Side-chain edits in an antibody Fv designed against Campylobacter lactoferrin binding protein

The starting design was an antibody Fv that lay across a largely helical surface of lactoferrin binding protein from Campylobacter, touching it with all three VH CDR loops. All structures and binding effects described here were predicted by computation, and none was measured.

Target sequence: MKKSLLFVALCAFAGQLAAAEMPAACEEYKKVSYDFIDSMAKQAQAQGKKDFDVAATKKEFEADYASIKKMSKEEQESTCNQGIAEVKELENMLKMMGSIK

Starting design: VH: QVQLQESGPGLVKPSETLSLTCTVSGYRIIRFNPVGWIRQPPGKGLEWIGSILYKINETYNPSLKTRVTISVDTSKNQFSLKLSSVTAADTAVYYCARERPLTSEDGDTFDIIFYIWGQGTMVTVSS VL: QSALTQPPSASGSPGQSVTISCTGTSSDVERYDYISWYQQHPGKAPKLMIYEDSKRPSGVPDRFSGSKSGNTASLTVSGLQAEDEADYYCSSSTGSMTAVFGGGTKLTVL

Predicted starting complex, target first:
Amino acid sequence: MKKSLLFVALCAFAGQLAAAEMPAACEEYKKVSYDFIDSMAKQAQAQGKKDFDVAATKKEFEADYASIKKMSKEEQESTCNQGIAEVKELENMLKMMGSIK
Amino acid sequence: QVQLQESGPGLVKPSETLSLTCTVSGYRIIRFNPVGWIRQPPGKGLEWIGSILYKINETYNPSLKTRVTISVDTSKNQFSLKLSSVTAADTAVYYCARERPLTSEDGDTFDIIFYIWGQGTMVTVSS
Amino acid sequence: QSALTQPPSASGSPGQSVTISCTGTSSDVERYDYISWYQQHPGKAPKLMIYEDSKRPSGVPDRFSGSKSGNTASLTVSGLQAEDEADYYCSSSTGSMTAVFGGGTKLTVL
Repeated sequence: MKKSLLFVALCAFAGQLAAAEMPAACEEYKKVSYDFIDSMAKQAQAQGKKDFDVAATKKEFEADYASIKKMSKEEQESTCNQGIAEVKELENMLKMMGSIK
Repeated sequence: QVQLQESGPGLVKPSETLSLTCTVSGYRIIRFNPVGWIRQPPGKGLEWIGSILYKINETYNPSLKTRVTISVDTSKNQFSLKLSSVTAADTAVYYCARERPLTSEDGDTFDIIFYIWGQGTMVTVSS
Repeated sequence: QSALTQPPSASGSPGQSVTISCTGTSSDVERYDYISWYQQHPGKAPKLMIYEDSKRPSGVPDRFSGSKSGNTASLTVSGLQAEDEADYYCSSSTGSMTAVFGGGTKLTVL
């Protein structure tokens, strides 16, 4: 394996990574998902459930997020916008559960 | 696109435990949404079994509550159903579903809709 | 708890409209805040057709419409086509993440 060939491959991968920037909707999806995970942890603690692992749950979300990176840009934006809407609905449900009980 | 697939034994003996797994696949992994199980005896209607919001809340059909457990394995993107002490009355097609909660305008309650379904798996309880 | 009553069958000719009812009882005040409707072809999983009484998911034709008045929700299928022949279930859920299905209506296209 030649050193010059490996260097060219690294440059190509770096260019490919730069071209795979996520849409703004996906950055928002990540933010609202992290906030929701923190809200879930607070709710679990309020119910006396001691086994909610925030760090592990965020790590599992990052694996899901990485799979979105493999989609086309149009699919990423559609997926992330739907995810934002779903997380907002879940936040409303979680607030109601805390308010009602 | 998100897909759900049920798996487990198609034949279960009376008094034993029915155990099914639902695997969620696709790039839109929604582990935070409630998920649930619904069954349908041959030639009959749909019966909700139970729902779970990951580590927050679990609800079960009162008629099944003493025999049913739903659990989630987020690392495998799976959730499971266990129904103990089965009889012939538990023979049915079992569906898993991804749920979407909806908040009422009054803010007093929320509703659950089943917006993505697995294809279903037939479980027969027979000697 | 709540019961949702549907007629066991309904029928119509191609191009016509058919309405399927779903009626709750007043003793179950736990709610028909939102009604959803599911279509099921033989041997297939149910498919969500209507949610929040009248909203359609993406990909559901606008000839499927829903409404609710009092304790009765209605699914109307206009411009009836042969592929609409299926079982239709209403469903409602209440707080505490519980759900109930109606008994189902077999829609026949004549």

Numbering is sequential along each chain; binder residues are marked VH or VL, and unmarked ones are the target's. VH Phe32 in CDR-H1 rested against Phe36, Ile37, Met40 and Leu90, VH Ile56 in CDR-H2 against Met40, Gln43, Ala44 and Met97, and VH Phe110 in CDR-H3 against Met93, Met96 and Met97. VH Arg31, VH Lys55 and VH Arg100 formed salt bridges with the target's acidic residues. Each step modified the best design so far, called the parent.

Step 1 put asparagine in place of VH Ile29 and aspartate in place of VH Glu58, and predicted affinity increased greatly. The isoleucine had only grazed Asp64, whereas the asparagine lay against the target's Tyr29 and hydrogen-bonded to Glu86. VH position 58 still just brushed Lys49, so the new amide seemed the likelier contributor, though neither edit was isolated. Both were carried forward.

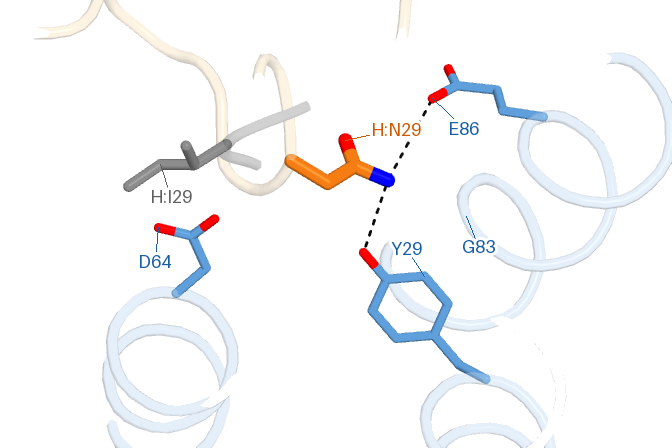
Asparagine (new side chain, orange) in place of VH Ile29 (old, gray), with target Tyr29, Asp64 and Glu86 in blue. Only one of the repeated predictions is pictured each time, with dashes for its possible hydrogen bonds; some don't hold up in repeat predictions, and the text doesn't count them.

Step 2, with tyrosine in place of both VH Asn33 and VH Arg98 and lysine in place of VH Thr109, was predicted to weaken binding greatly. VH Tyr33 gained a hydrogen bond to Glu86, but the arginine's salt bridge to that residue disappeared, possibly a poor exchange. The lysine found no lasting partner.

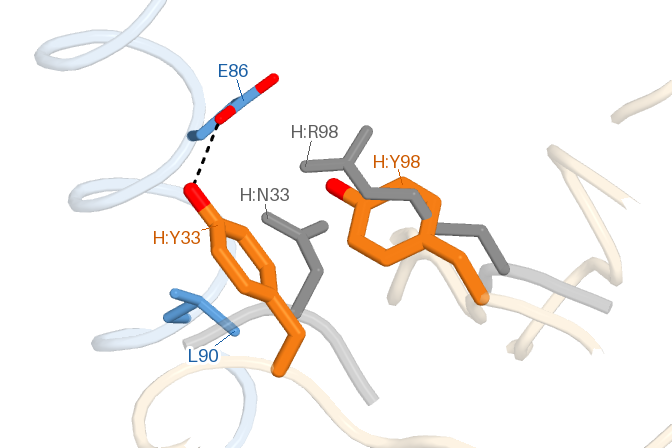
Tyrosines in place of VH Asn33 and VH Arg98, with Glu86 and Leu90.

Histidine in place of VH Arg31, asparagine in place of VH Arg98 and arginine in place of VH Pro101 were predicted to destabilize the complex severely in step 3. No reliable pose emerged to explain this, although the replaced residues had supplied salt bridges to Asp64 and Glu86 and packing against Glu89, Leu90 and Met93.

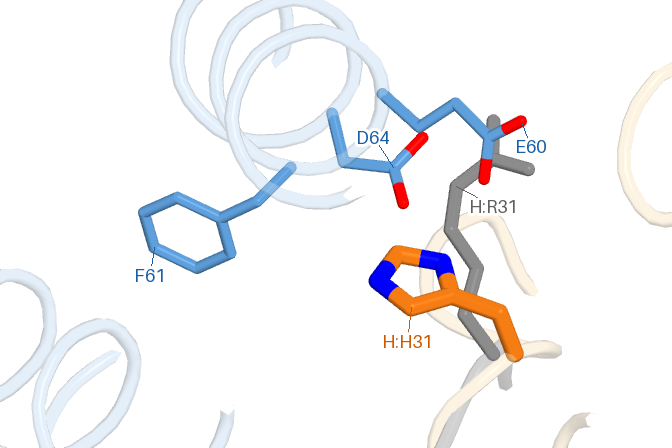
Histidine in place of VH Arg31, with Glu60, Phe61 and Asp64.

In step 4, alanine in place of VH Phe32 and tryptophan in place of VL Tyr32 sharply decreased predicted affinity. A methyl group probably could not fill the space the ring had occupied against Phe36, Ile37 and Met40. Neither VL side chain engaged the target steadily.

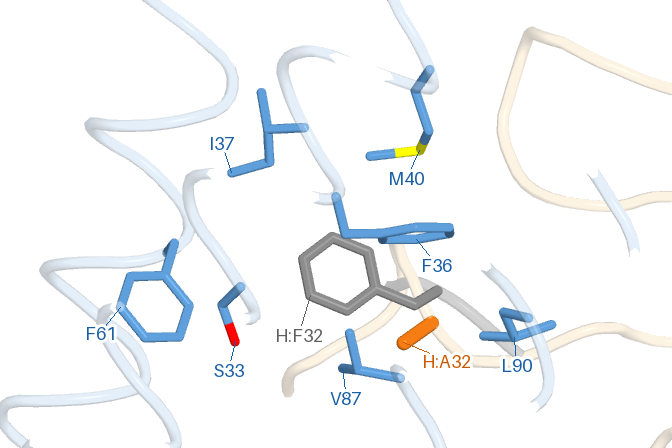
Alanine in place of VH Phe32, with Phe36, Ile37 and Met40.

With serine in place of VH Asn33 and histidine in place of VL Tyr32, the step 5 variant was predicted to bind more weakly. Neither position made much contact before or after, leaving the cause unclear, though VH Tyr54 came away from Met40 and Phe52.

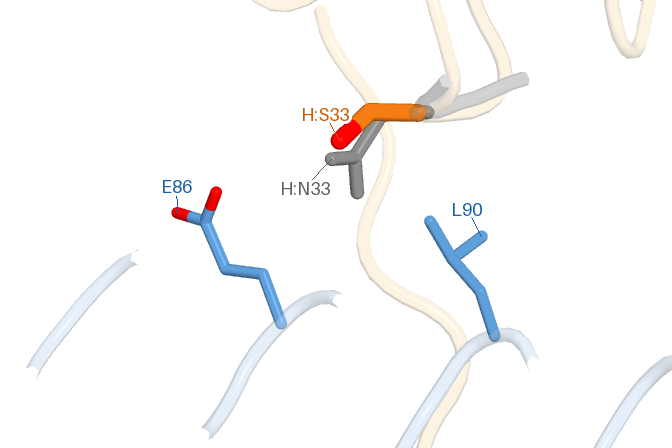
Serine in place of VH Asn33, with Glu86 and Leu90.

Step 6 introduced leucine in place of VH Arg28, tyrosine in place of VH Thr103 and alanine in place of VH Phe110, and was predicted to impair binding badly. In a shifted pose, the leucine met Tyr29, Ile68 and Thr79 instead of Met71, and the tyrosine added Met93. The alanine lost Met96, and this loss or the shift may have outweighed the new packing.

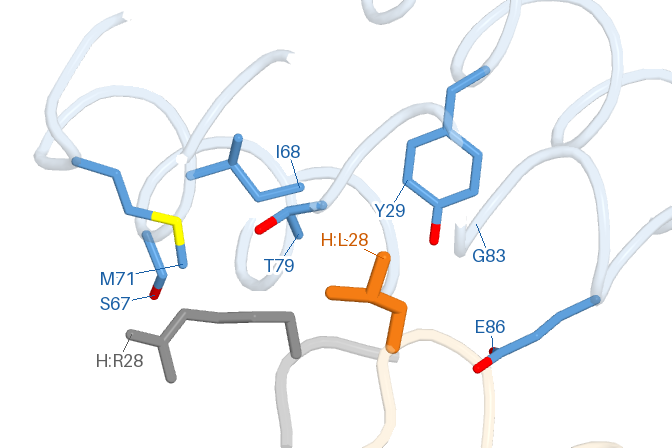
Leucine in place of VH Arg28, with Tyr29, Ile68, Met71 and Thr79.

Serine in place of VH Gly107, glutamate in place of VH Phe110 and serine in place of VL Tyr32 were predicted to weaken binding in step 7. The ring's contact with Met96 gave way to a glancing one with Met97, plausibly because a carboxylate suits methionines poorly. The binder also moved, and VH Arg31 lost its salt bridge to Asp64.

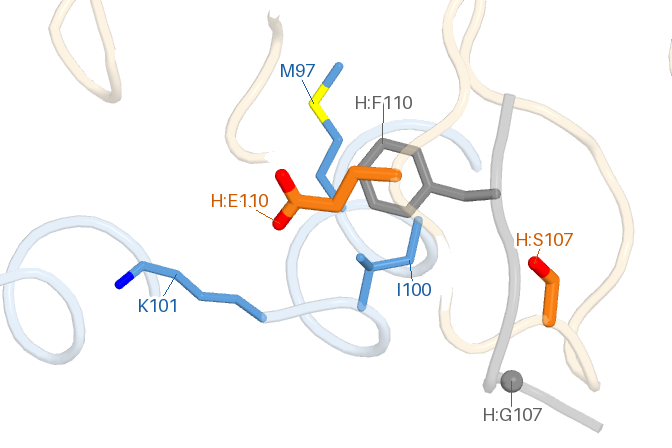
Glutamate in place of VH Phe110 and serine in place of VH Gly107, with Met97 and the parent overlaid on the new pose.

Step 8 put leucine in place of VH Ile30, arginine in place of VH Phe32 and histidine in place of VH Asn33, and the variant was predicted to bind more tightly. The arginine traded the ring's hydrophobic contacts for packing against Thr57 and Phe61 and a salt bridge to Asp64. The histidine hydrogen-bonded to Glu86, while the leucine made no steady contact. Better pairing with acidic residues may explain the gain, but no single edit could be credited. All three joined the parent.

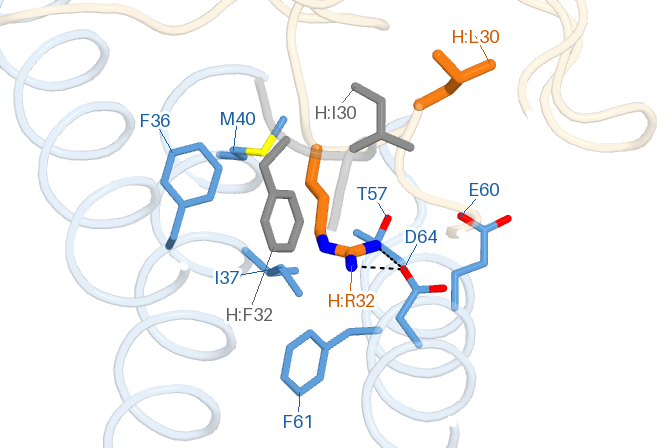
Arginine in place of VH Phe32 and leucine in place of VH Ile30, with Phe36, Thr57, Phe61 and Asp64.

In step 9, tyrosine in place of VH Ile56, valine in place of VH Asn57 and methionine in place of VH Gly107 greatly decreased predicted affinity. The tyrosine met Phe52 but gave up Met40, Gln43, Ala44 and a backbone hydrogen bond to Lys49, perhaps being too bulky for that site. The pose changed, and new valine and methionine contacts along Asn92 to Met96 apparently did not compensate.

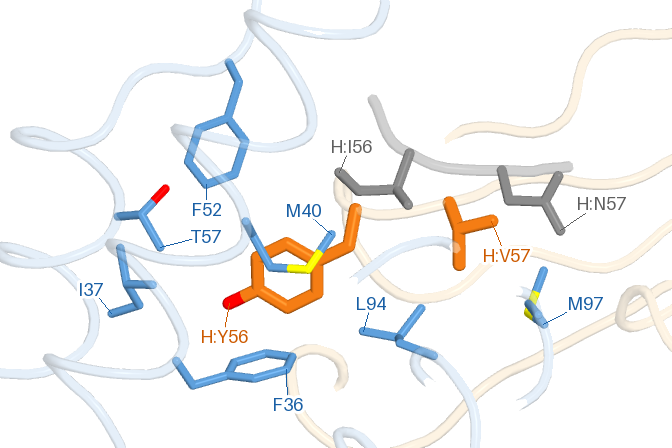
Tyrosine in place of VH Ile56 and valine in place of VH Asn57, with Met40, Phe52 and Leu94.

Valine in place of VH Ile56 and serine in place of VH Asp111 left predicted affinity about the same in step 10. The valine lost Ala44 and the Lys49 hydrogen bond but kept Met40 and Gln43 and added Phe52, suggesting that a smaller branched residue was tolerated. VH position 111 had no steady contact either way. The parent was retained.

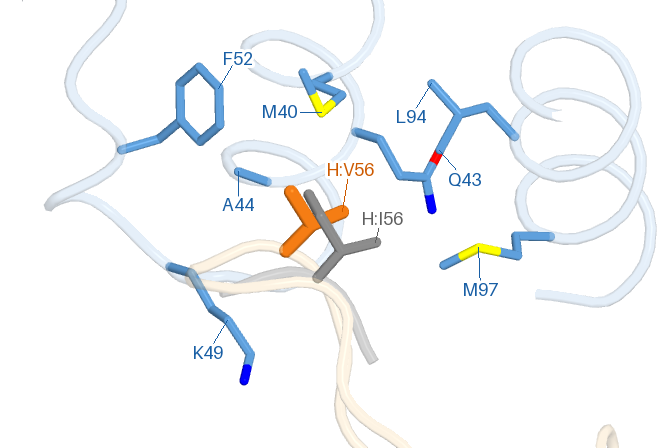
Valine in place of VH Ile56, with Met40, Gln43 and Phe52.

Step 11 combined phenylalanine in place of VH Glu99 with isoleucine in place of VH Phe110, and was predicted to destabilize the complex greatly. The original ring had spanned three target methionines, while the glutamate had no steady partner. The new pose was too uncertain to assign a cause.

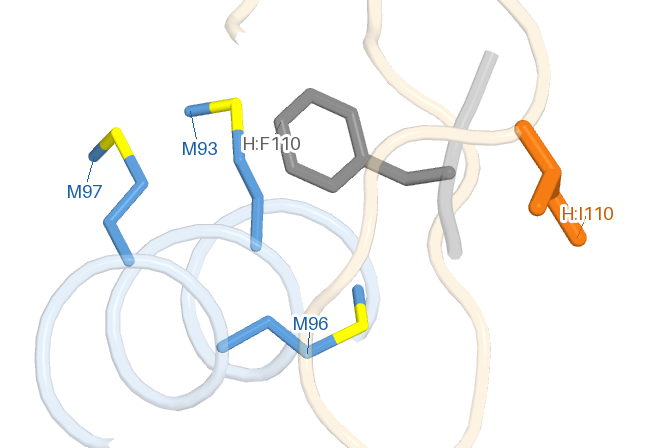
Isoleucine in place of VH Phe110, overlaid on the parent's pose, with Met93, Met96 and Met97.

With leucine in place of VH Tyr54, asparagine in place of VH Lys55 and valine in place of VH Ile56, the step 12 variant was predicted to bind far more weakly. The asparagine still touched Asp51 but could not form a salt bridge, and the leucine only skimmed Phe52. Since the valine had seemed tolerated, the lost charge or ring was the likelier cause.

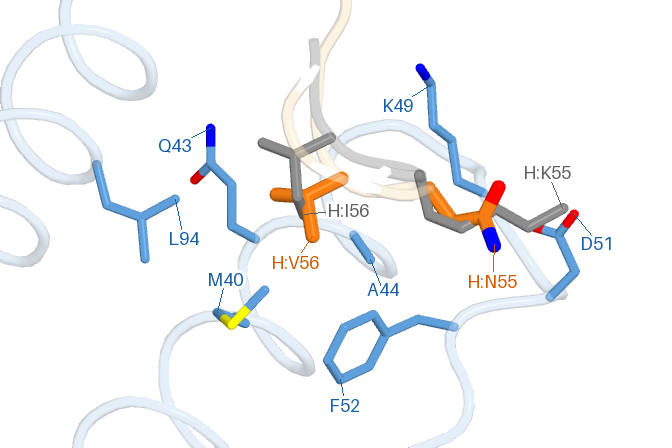
Valine in place of VH Ile56 and asparagine in place of VH Lys55, with Met40, Asp51 and Phe52.

Step 13 put proline in place of VH Arg31, glutamate in place of VH Asp108 and aspartate in place of VH Phe110, and predicted affinity decreased steeply. The binder could not be placed with confidence. Removing the arginine's salt bridge to Glu60 and bringing a charge to the methionine patch were both plausible costs.

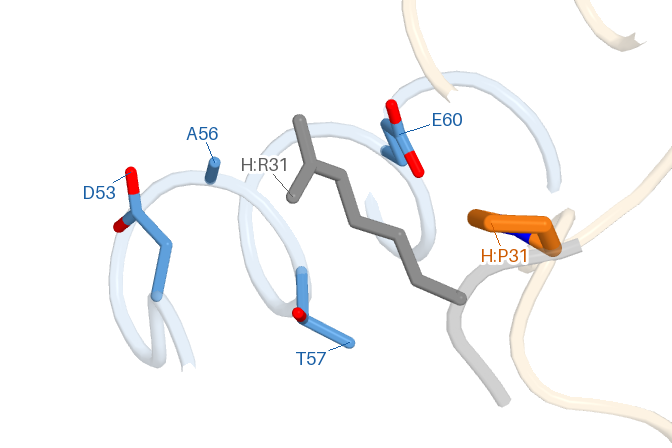
Proline in place of VH Arg31, overlaid on the parent's pose, with Ala56, Thr57 and Glu60.

Tyrosine in place of VH Arg31, asparagine in place of VH Arg100 and valine in place of VH Phe110 were predicted to impair binding severely in step 14. The binder settled differently, with the tyrosine touching Glu60 but offering it no charge. The asparagine lost Glu86 and the valine fell short of Met97, so each edit may have contributed.

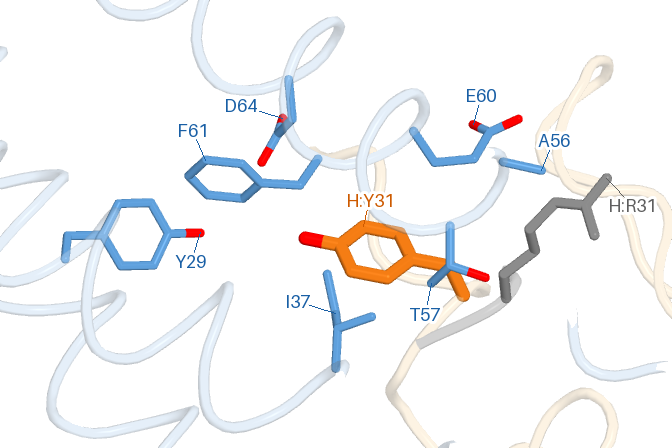
Tyrosine in place of VH Arg31, with Ile37, Thr57, Glu60 and Phe61.

Step 15, with phenylalanine in place of VH Arg28, asparagine in place of VH Lys55 and valine in place of VH Ile56, was predicted to weaken binding. VH position 28 lost its backbone hydrogen bond to Asp64, and the valine sat as in step 10. The asparagine hydrogen-bonded to the Asp51 backbone, perhaps an inadequate substitute for the salt bridge.

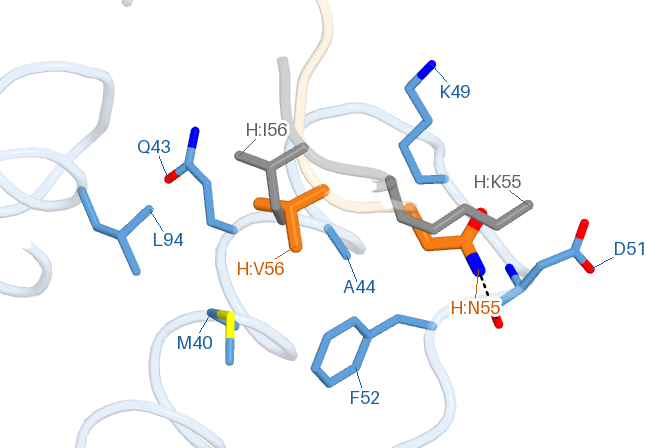
Valine in place of VH Ile56 and asparagine in place of VH Lys55, with Gln43, Asp51 and Phe52.

In step 16, serine in place of VH Arg32 and threonine in place of VH Gly107 were predicted to destabilize the complex greatly. The serine touched Phe36 but lost Thr57, Phe61 and the Asp64 salt bridge, whereas the threonine lost only a faint contact with Met96. Like step 4, this suggested that VH position 32 needed a large side chain.

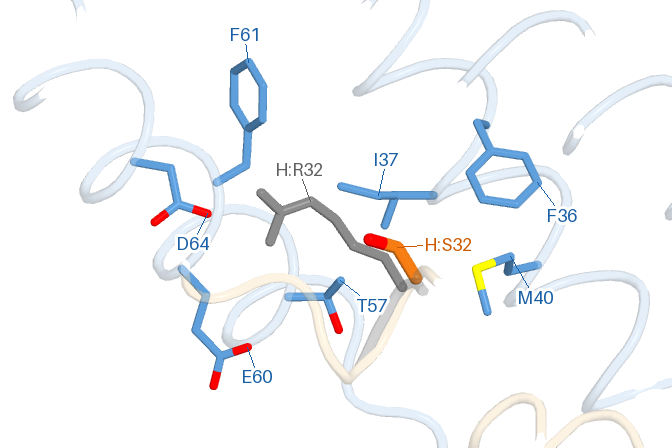
Serine in place of VH Arg32, with Phe36, Thr57, Phe61 and Asp64.

Step 17 put isoleucine in place of VH Leu53 and leucine in place of VH Arg100, and predicted affinity decreased sharply. Packing at VH position 53 moved from Met40 to Met93, and VH Leu100 scarcely reached Glu86. Either the altered branching or the loss of positive charge near that glutamate could have been responsible.

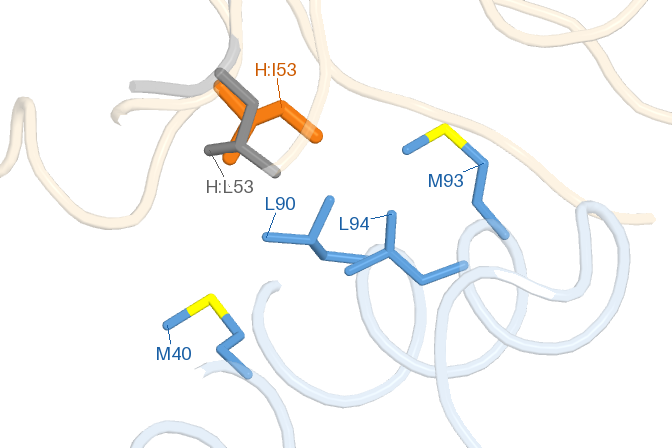
Isoleucine in place of VH Leu53, with Met40 and Met93.

The best design overall came from step 8 and was predicted to bind far more tightly than the start, with a confidently modelled interface. It carried VH Asn29 and VH Asp58 from step 1, plus VH Leu30, VH Arg32 and VH His33.

Final design: VH: QVQLQESGPGLVKPSETLSLTCTVSGYRNLRRHPVGWIRQPPGKGLEWIGSILYKINDTYNPSLKTRVTISVDTSKNQFSLKLSSVTAADTAVYYCARERPLTSEDGDTFDIIFYIWGQGTMVTVSS VL: QSALTQPPSASGSPGQSVTISCTGTSSDVERYDYISWYQQHPGKAPKLMIYEDSKRPSGVPDRFSGSKSGNTASLTVSGLQAEDEADYYCSSSTGSMTAVFGGGTKLTVL

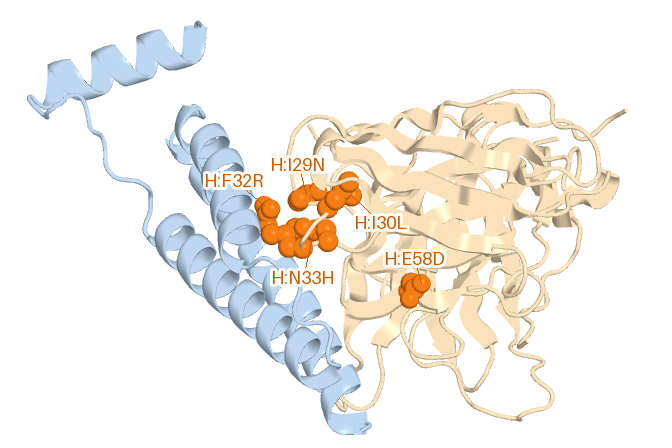
The final complex, with the target pale blue, the binder pale orange and side chains that differ from the start as orange spheres.

Because edits always came in groups, preferences at single positions remained inferences. The predictions favored positive charges facing the target's acidic residues: VH Arg31 at Glu60, VH Arg32 at Asp64, VH Lys55 at Asp51, and VH Arg98 and VH Arg100 at Glu86, supported by hydrogen-bonding side chains at VH positions 29 and 33. For the hydrophobic surface, they favored VH Leu53 and isoleucine or valine at VH position 56 against Met40, VH Pro101 against Leu90 and Met93, and the aromatic VH Phe110 across Met93, Met96 and Met97. They disfavored variants that removed those charges, put a small residue at VH position 32 or a bulky ring at VH position 56, or replaced VH Phe110 with an aliphatic or acidic side chain.